The surface covered by this antibody Fv is a largely helical patch on eukaryotic translation initiation factor 3 subunit M (eIF3m) of Schizosaccharomyces pombe. Every structure and outcome here is computed, with nothing measured in a laboratory.

Target sequence: DDEQSFAFLLEAVKMDNSTADEAVRELVQRAVNSPKYFFFDDIVTLPPVQQLEQSTLQLLGILSGGMTDDYVSWVAENHAHCQHQKFDEDAIARKMKLLTIASLATQAPNNTLSYGDVAKSLKIDENEVELWIIDVIRAGLVEGRMSQLTKTLSIHRSSY

Starting design: VH: EVTLKESGPALVKPTQTLTLTCTFSGFSLSTRGVGVGWIRQPPGKALEWLANIYWNDKKYYNPSLKNRLTISKDTSKNQVVLTMTNMDPVDTATYYCARIYYGSYFDYWGQGTMVTVSS VL: DIQMTQSPSSLSASVGDRVTITCLASQSISSYLAWYQQKPGKAPKLLIYAASSLQSGVPSRFSGSGSGTDYTLTISSLQPEDFATYYCQQSYSTPRTFGGGTKVEIK

Modelled complex:
Amino acid sequence: DDEQSFAFLLEAVKMDNSTADEAVRELVQRAVNSPKYFFFDDIVTLPPVQQLEQSTLQLLGILSGGMTDDYVSWVAENHAHCQHQKFDEDAIARKMKLLTIASLATQAPNNTLSYGDVAKSLKIDENEVELWIIDVIRAGLVEGRMSQLTKTLSIHRSSY
Amino acid sequence: EVTLKESGPALVKPTQTLTLTCTFSGFSLSTRGVGVGWIRQPPGKALEWLANIYWNDKKYYNPSLKNRLTISKDTSKNQVVLTMTNMDPVDTATYYCARIYYGSYFDYWGQGTMVTVSS
Amino acid sequence: DIQMTQSPSSLSASVGDRVTITCLASQSISSYLAWYQQKPGKAPKLLIYAASSLQSGVPSRFSGSGSGTDYTLTISSLQPEDFATYYCQQSYSTPRTFGGGTKVEIK
């Protein structure tokens, strides 16, 4: 139901450039907070979205092409904005870690992504990396096989 | 060992532009998530935040001074530069640069440089 | 701008005393608060971040607490090296603002 209502809201904003400001803001809030929505190019390019506050546009830009560290630096300057807009800082932080792994996977030479590179990019202990990789695979952003012996992810496909 | 050091003129005349350089070692602005900020303290008064710059060249300014401040970095020289235009005697203060590591908390500070604005 | 009001502005204490300094924000800052120590002629030093997290290398006699608008720095047993001025700073909203300071002096 929530996924269907979000999909309808997204399509409504796509179809009508004069969509009411409240609807546009609801779309953005639901997208950034959703544990299931990852493809922000579809949102950031919408004309009514481009009229939103610069801080909101910066966040959408980070979600469409940035890394975890971009978000960490941005949120350090935007806690009040997140509270006002009802953006869930922790949910977005989690989403950024998944998107960062997906970006690393797309760029990985020889379709091989080391656990060390993931740990470094996410600023986490290497022993946490497999849990995050499982989550990124479950999110449908990456397909591949983990090897604890080589401490690598062999990438078969990346949707991101 | 992280260190920062401010340099610039000790005396500036009213209306002149102040340029301060922060030179640091023990870290690099090529490191993701790292930034440098500037804070000043008038004699006997509270600290006042001026500006931050981050590794990705994002810049943030105190709105009350935004039209007077410019912050920039030279990553290869481990330097951050603050320029403040139209100096006034009320701008007399010690100016500090400080490292930002993950957030707006300033974990390492330079020793400060005193700038006096006087005719 | 979020105004940060520290109290007291100064206090006199003896070595071994428990010292409490308060910081009141003009609106809720959701624990985005730091405490700094500054000795005469020296730069501030970070003690506490995120309201209650102790910075590395800072003695455990320092602690921070509070939420919303009301925050407290506590020194459980004052030492000779703790005589200084203490500042709070919010990082919830731009501009970052500091309290007016609390000078801790020897009795």

Numbering runs sequentially along each chain. Binder residues are marked VH or VL, and unmarked residues belong to the target. Each mutant is built on and compared with the incumbent, the best design so far.

VH K58D with VL S91Y ranks lower than the starting design and is discarded. One replacement reverses a charge in CDR-H2, and the other adds an aromatic ring to CDR-L3. Neither design is placed reliably on the target, so contacts cannot explain the difference.

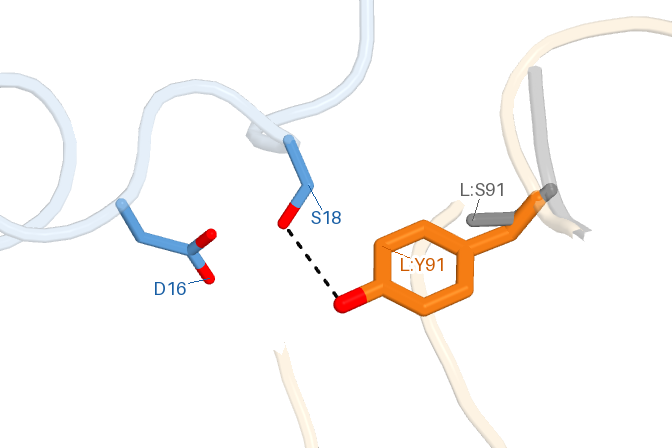
VL S91Y near target Asp16 and Ser18, with the old binder overlaid on the new pose (old side chain gray, new orange, target residues blue). In every panel, a dashed line is a polar contact in that particular model; the discussion ignores those that don't recur across predictions.

VL S30R/T94H is predicted to be helpful and becomes the incumbent. The Fv now takes up a defined position. VL Arg30 in CDR-L1 lies against Gln83 and hydrogen-bonds to it, while VL His94 in CDR-L3 hydrogen-bonds to the side chain and backbone of Glu77. Longer polar side chains plausibly reach partners that serine and threonine cannot, although their contributions are not separated.

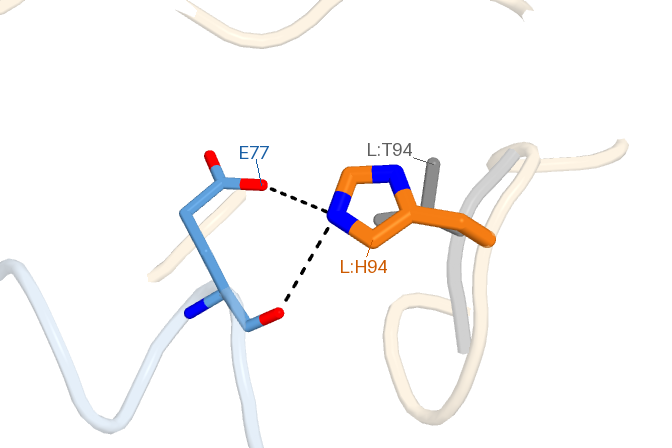
VL T94H beside target Glu77.

With VH N52Y/G103L, predicted binding is far weaker. In the incumbent, VH Asn52 hydrogen-bonds to Glu77 and VH Gly103 grazes Ala76, whereas the mutant has no dependable binding mode. Both replacements add bulk close to the target helix, so crowding is a reasonable inference.

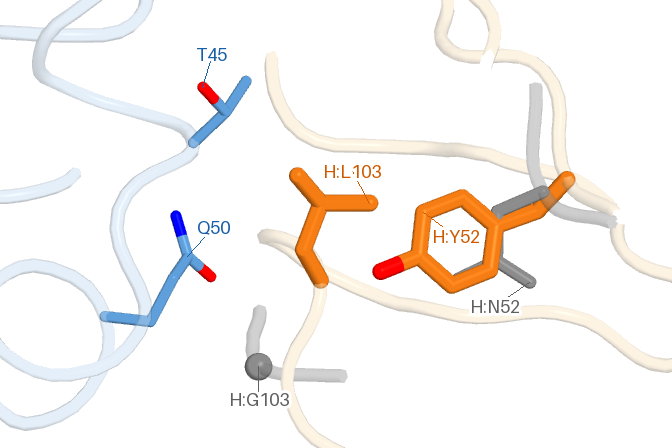
VH N52Y/G103L near target Thr45 and Gln50, with the old binder overlaid on the new pose.

VH Y54N with VL Y32Q is predicted to be very damaging. VH Tyr54 rests on Ser73 and Glu77 and hydrogen-bonds to the latter; VL Tyr32 rests on His79 and hydrogen-bonds to His79 and Glu89. Without them, the Fv's placement becomes uncertain. Amides can also form hydrogen bonds, but probably lack the reach and broad surface of these rings.

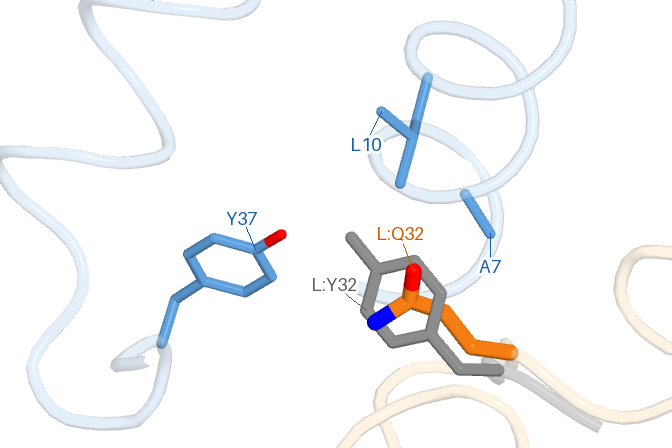
VL Y32Q near target Ala7, Leu10 and Tyr37, with the old binder overlaid on the new pose.

VH K58Y with VL R30S/H94T leaves predicted affinity about the same, and the incumbent stays. Restoring the original VL removes the hydrogen bonds these positions make to Gln83 and Glu77. Meanwhile VH Tyr58 settles against Gln58 and Ile62, where lysine has no lasting contact. The new packing may offset the lost bonds.

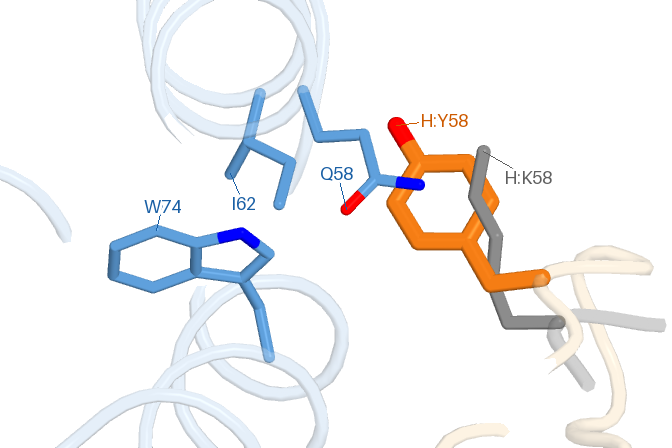
VH K58Y with target Gln58, Ile62 and Trp74.

Predicted affinity increases for VH K58D with VL H94T, so the incumbent now carries VH Asp58 and VL Arg30, with VL Thr94 restored. Direct contacts do not explain the gain: neither lysine nor aspartate at VH 58 steadily touches the target, and VL Thr94 only brushes Glu77, giving up the histidine's bonds. Elsewhere, VH Trp55 exchanges packing on Ser73 for a hydrogen bond, and VH Ser104 gains one to the Ala76 backbone. This suggests a small adjustment in how the loops sit.

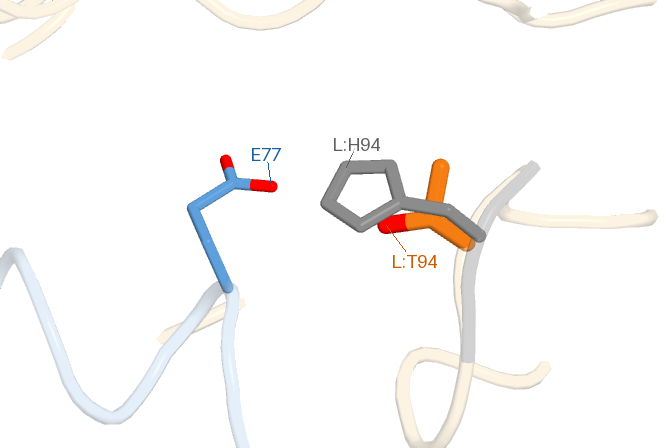
VL H94T beside target Glu77.

VH Y101G with VL R30S is predicted to be tolerated, ranking about level with the incumbent, which is kept. VH Tyr101 in CDR-H3 only skims Lys123, and glycine makes no steady contact. VL Ser30 keeps just a trace of the arginine's contact with Gln83, and the bond from VH Ser104 to Ala76 disappears. None of these interactions appears essential.

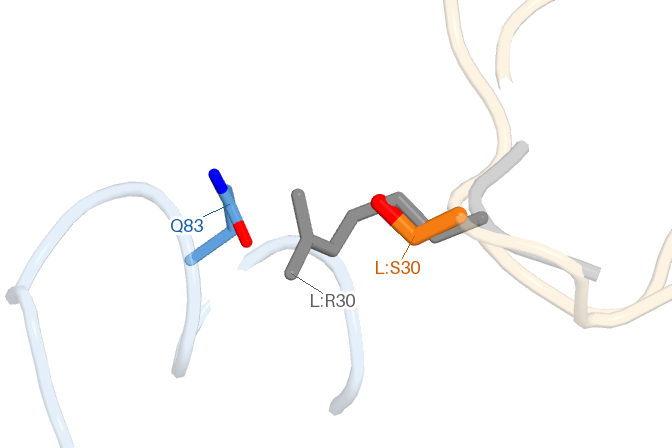
VL R30S beside target Gln83.

VL R30S/S93R probably ranks lower and is not adopted. The hydrogen bond from VL Arg30 to Gln83 is again lost, while VL Arg93 presses on Ala80, which serine scarcely reaches. Alanine's methyl group offers nothing to a positive charge, so the added contact may be worth little.

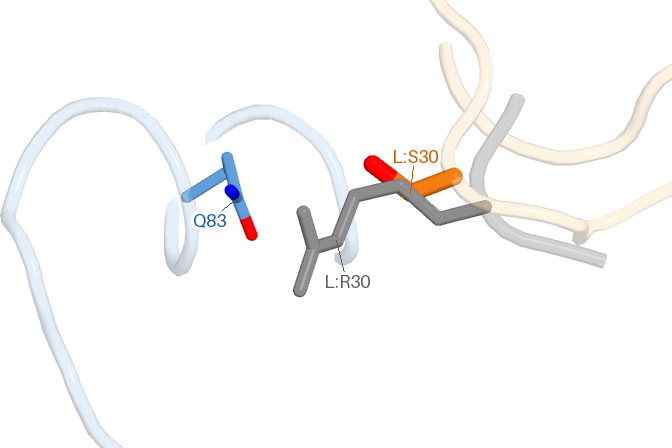
VL R30S and target Gln83.

For VH S104N with VL R30S, predicted affinity decreases sharply. VH Asn104 still lies against Ala76 but lacks the serine's hydrogen bond to its backbone, and VL Ser30 lets go of Gln83. Both bonds also vanish in the tolerated VH Y101G mutant, so their loss seems an insufficient explanation. The larger asparagine may fit poorly against the helix.

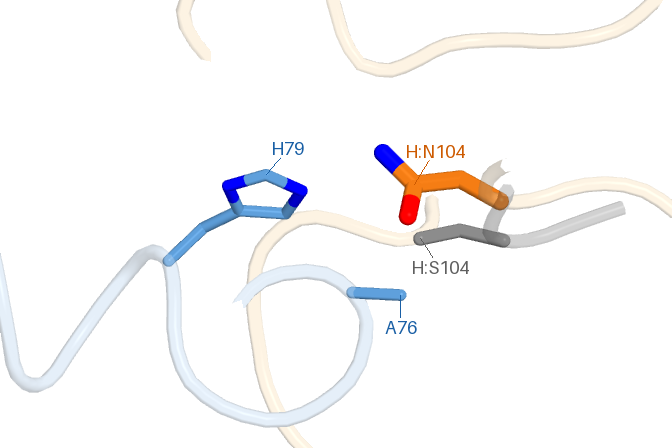
VH S104N with target Ala76 and His79.

VH R99H with VL R30S is predicted to be very harmful. The mutant cannot be positioned with confidence, although VH Arg99 has no persistent target contact in the incumbent. Since losing the VL Arg30 bond to Gln83 can be tolerated, one inference is that VH Arg99 supports the shape of CDR-H3 from its base.

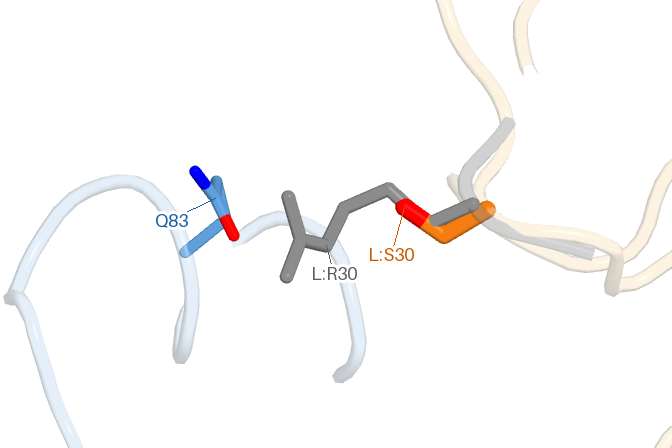
VL R30S shown with target Gln83.

VH R32S with VL R30S ranks slightly higher, and both replacements pass into the incumbent. VH Arg32 in CDR-H1 lies against Met67 and Asp69 and forms salt bridges with Asp69 and Asp70. Serine stays against Asp69 and hydrogen-bonds to it, while VH Asn56 gains a hydrogen bond to Asp70. VL Ser30 has no steady partner. Short neutral donors thus appear able to serve this acidic pair in place of a long, flexible cation.

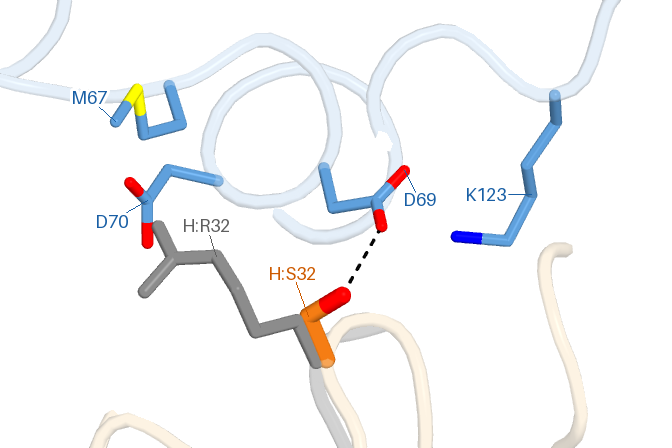
VH R32S among target Met67, Asp69, Asp70 and Lys123.

VH S32R with VL T94L gives weaker predicted binding. The salt bridges to Asp69 and Asp70 return, and VL Arg96 gains a hydrogen bond to the Ala76 backbone, so added contacts are no guarantee of improvement. VL Leu94, like threonine, hardly meets Glu77. The cost may come from confining the arginine or from putting a hydrophobic group near a carboxylate.

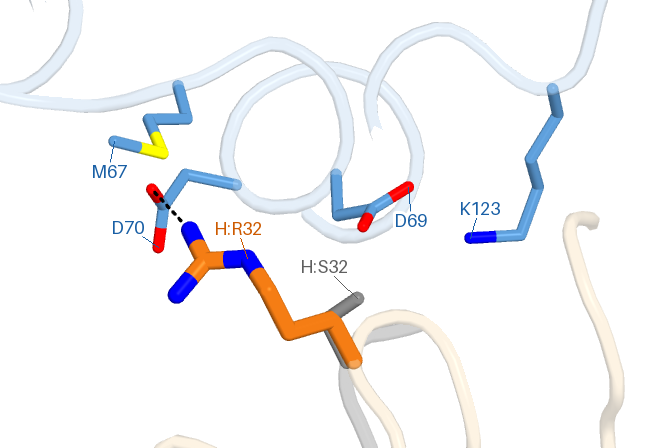
VH S32R among target Met67, Asp69, Asp70 and Lys123.

VH S32R/N56S/D58S ranks far lower. The replacements remove the serine that bonds to Asp69, shorten the asparagine that bonds to Asp70, and neutralize VH Asp58, which has no steady target contact. No reliable placement remains, and the loss cannot be assigned to any one change.

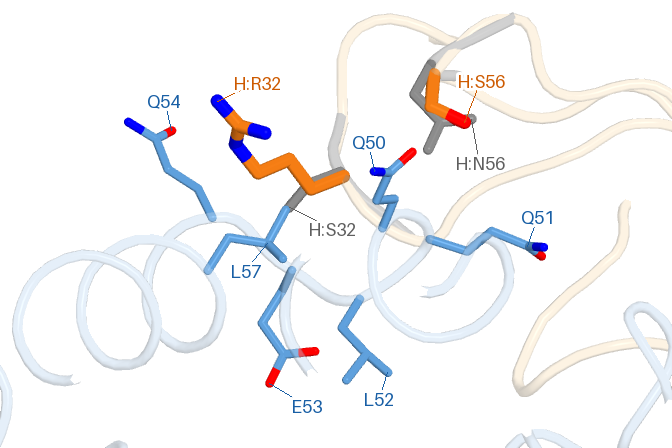
VH S32R/N56S near target Gln50 to Gln54 and Leu57, with the old binder overlaid on the new pose.

VH S32R with VL S93N is predicted to be harmful. VH Arg32 regains its salt bridges and VL Asn93 meets Ala80 more fully than serine does, but VH Asn56 loses its bond to Asp70. Arginine may compete for that carboxylate, though the bond survives alongside it in the VL T94L mutant, so competition is at most a partial explanation.

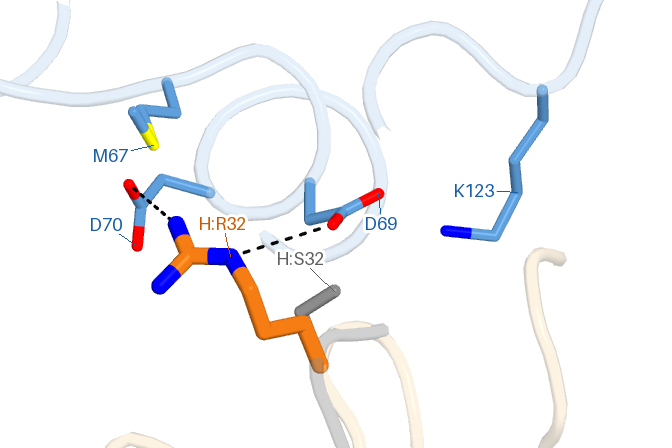
VH S32R with target Met67, Asp69, Asp70 and Lys123.

The best design overall is VH R32S/K58D with the original VL. It ranks far higher than the start, and its interface is predicted with moderate confidence.

Final design: VH: EVTLKESGPALVKPTQTLTLTCTFSGFSLSTSGVGVGWIRQPPGKALEWLANIYWNDDKYYNPSLKNRLTISKDTSKNQVVLTMTNMDPVDTATYYCARIYYGSYFDYWGQGTMVTVSS VL: DIQMTQSPSSLSASVGDRVTITCLASQSISSYLAWYQQKPGKAPKLLIYAASSLQSGVPSRFSGSGSGTDYTLTISSLQPEDFATYYCQQSYSTPRTFGGGTKVEIK

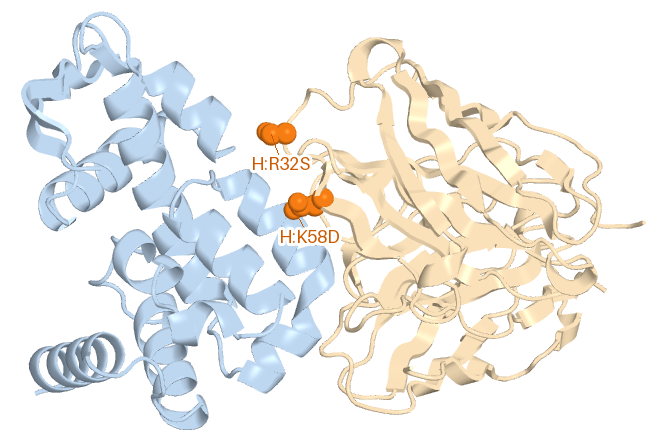
The final complex, with the target pale blue, the binder pale orange and the side chains of VH R32S/K58D as orange spheres.

On this target, the predictions favor hydrogen-bond donors for the acidic residues and aromatic rings laid along the helices. VH Ser32 and VH Asn56 supply short, neutral donors to Asp69 and Asp70, while VH Trp55 covers both and bonds to Ser73. Glu77 takes hydrogen bonds from VH Asn52 and VH Tyr54, packing from VH Tyr60 and a salt bridge from VL Arg96. Further tyrosines extend the interface: VH Tyr102 on Val72 and Lys123, VL Tyr32 at His79 and Glu89, and VL Tyr92 on His79, Ala80 and Gln83.

The predictions also favor keeping VH 103 and VH 104 small near Ala76, and retaining VH Asp58 and VH Arg99 despite their lack of steady contact. Because the replacements come in combinations, individual cautions remain inferences: avoid bulk at VH 52, amides in place of VH Tyr54 and VL Tyr32, and enlarging VH 32 or VL 93 merely to add contacts.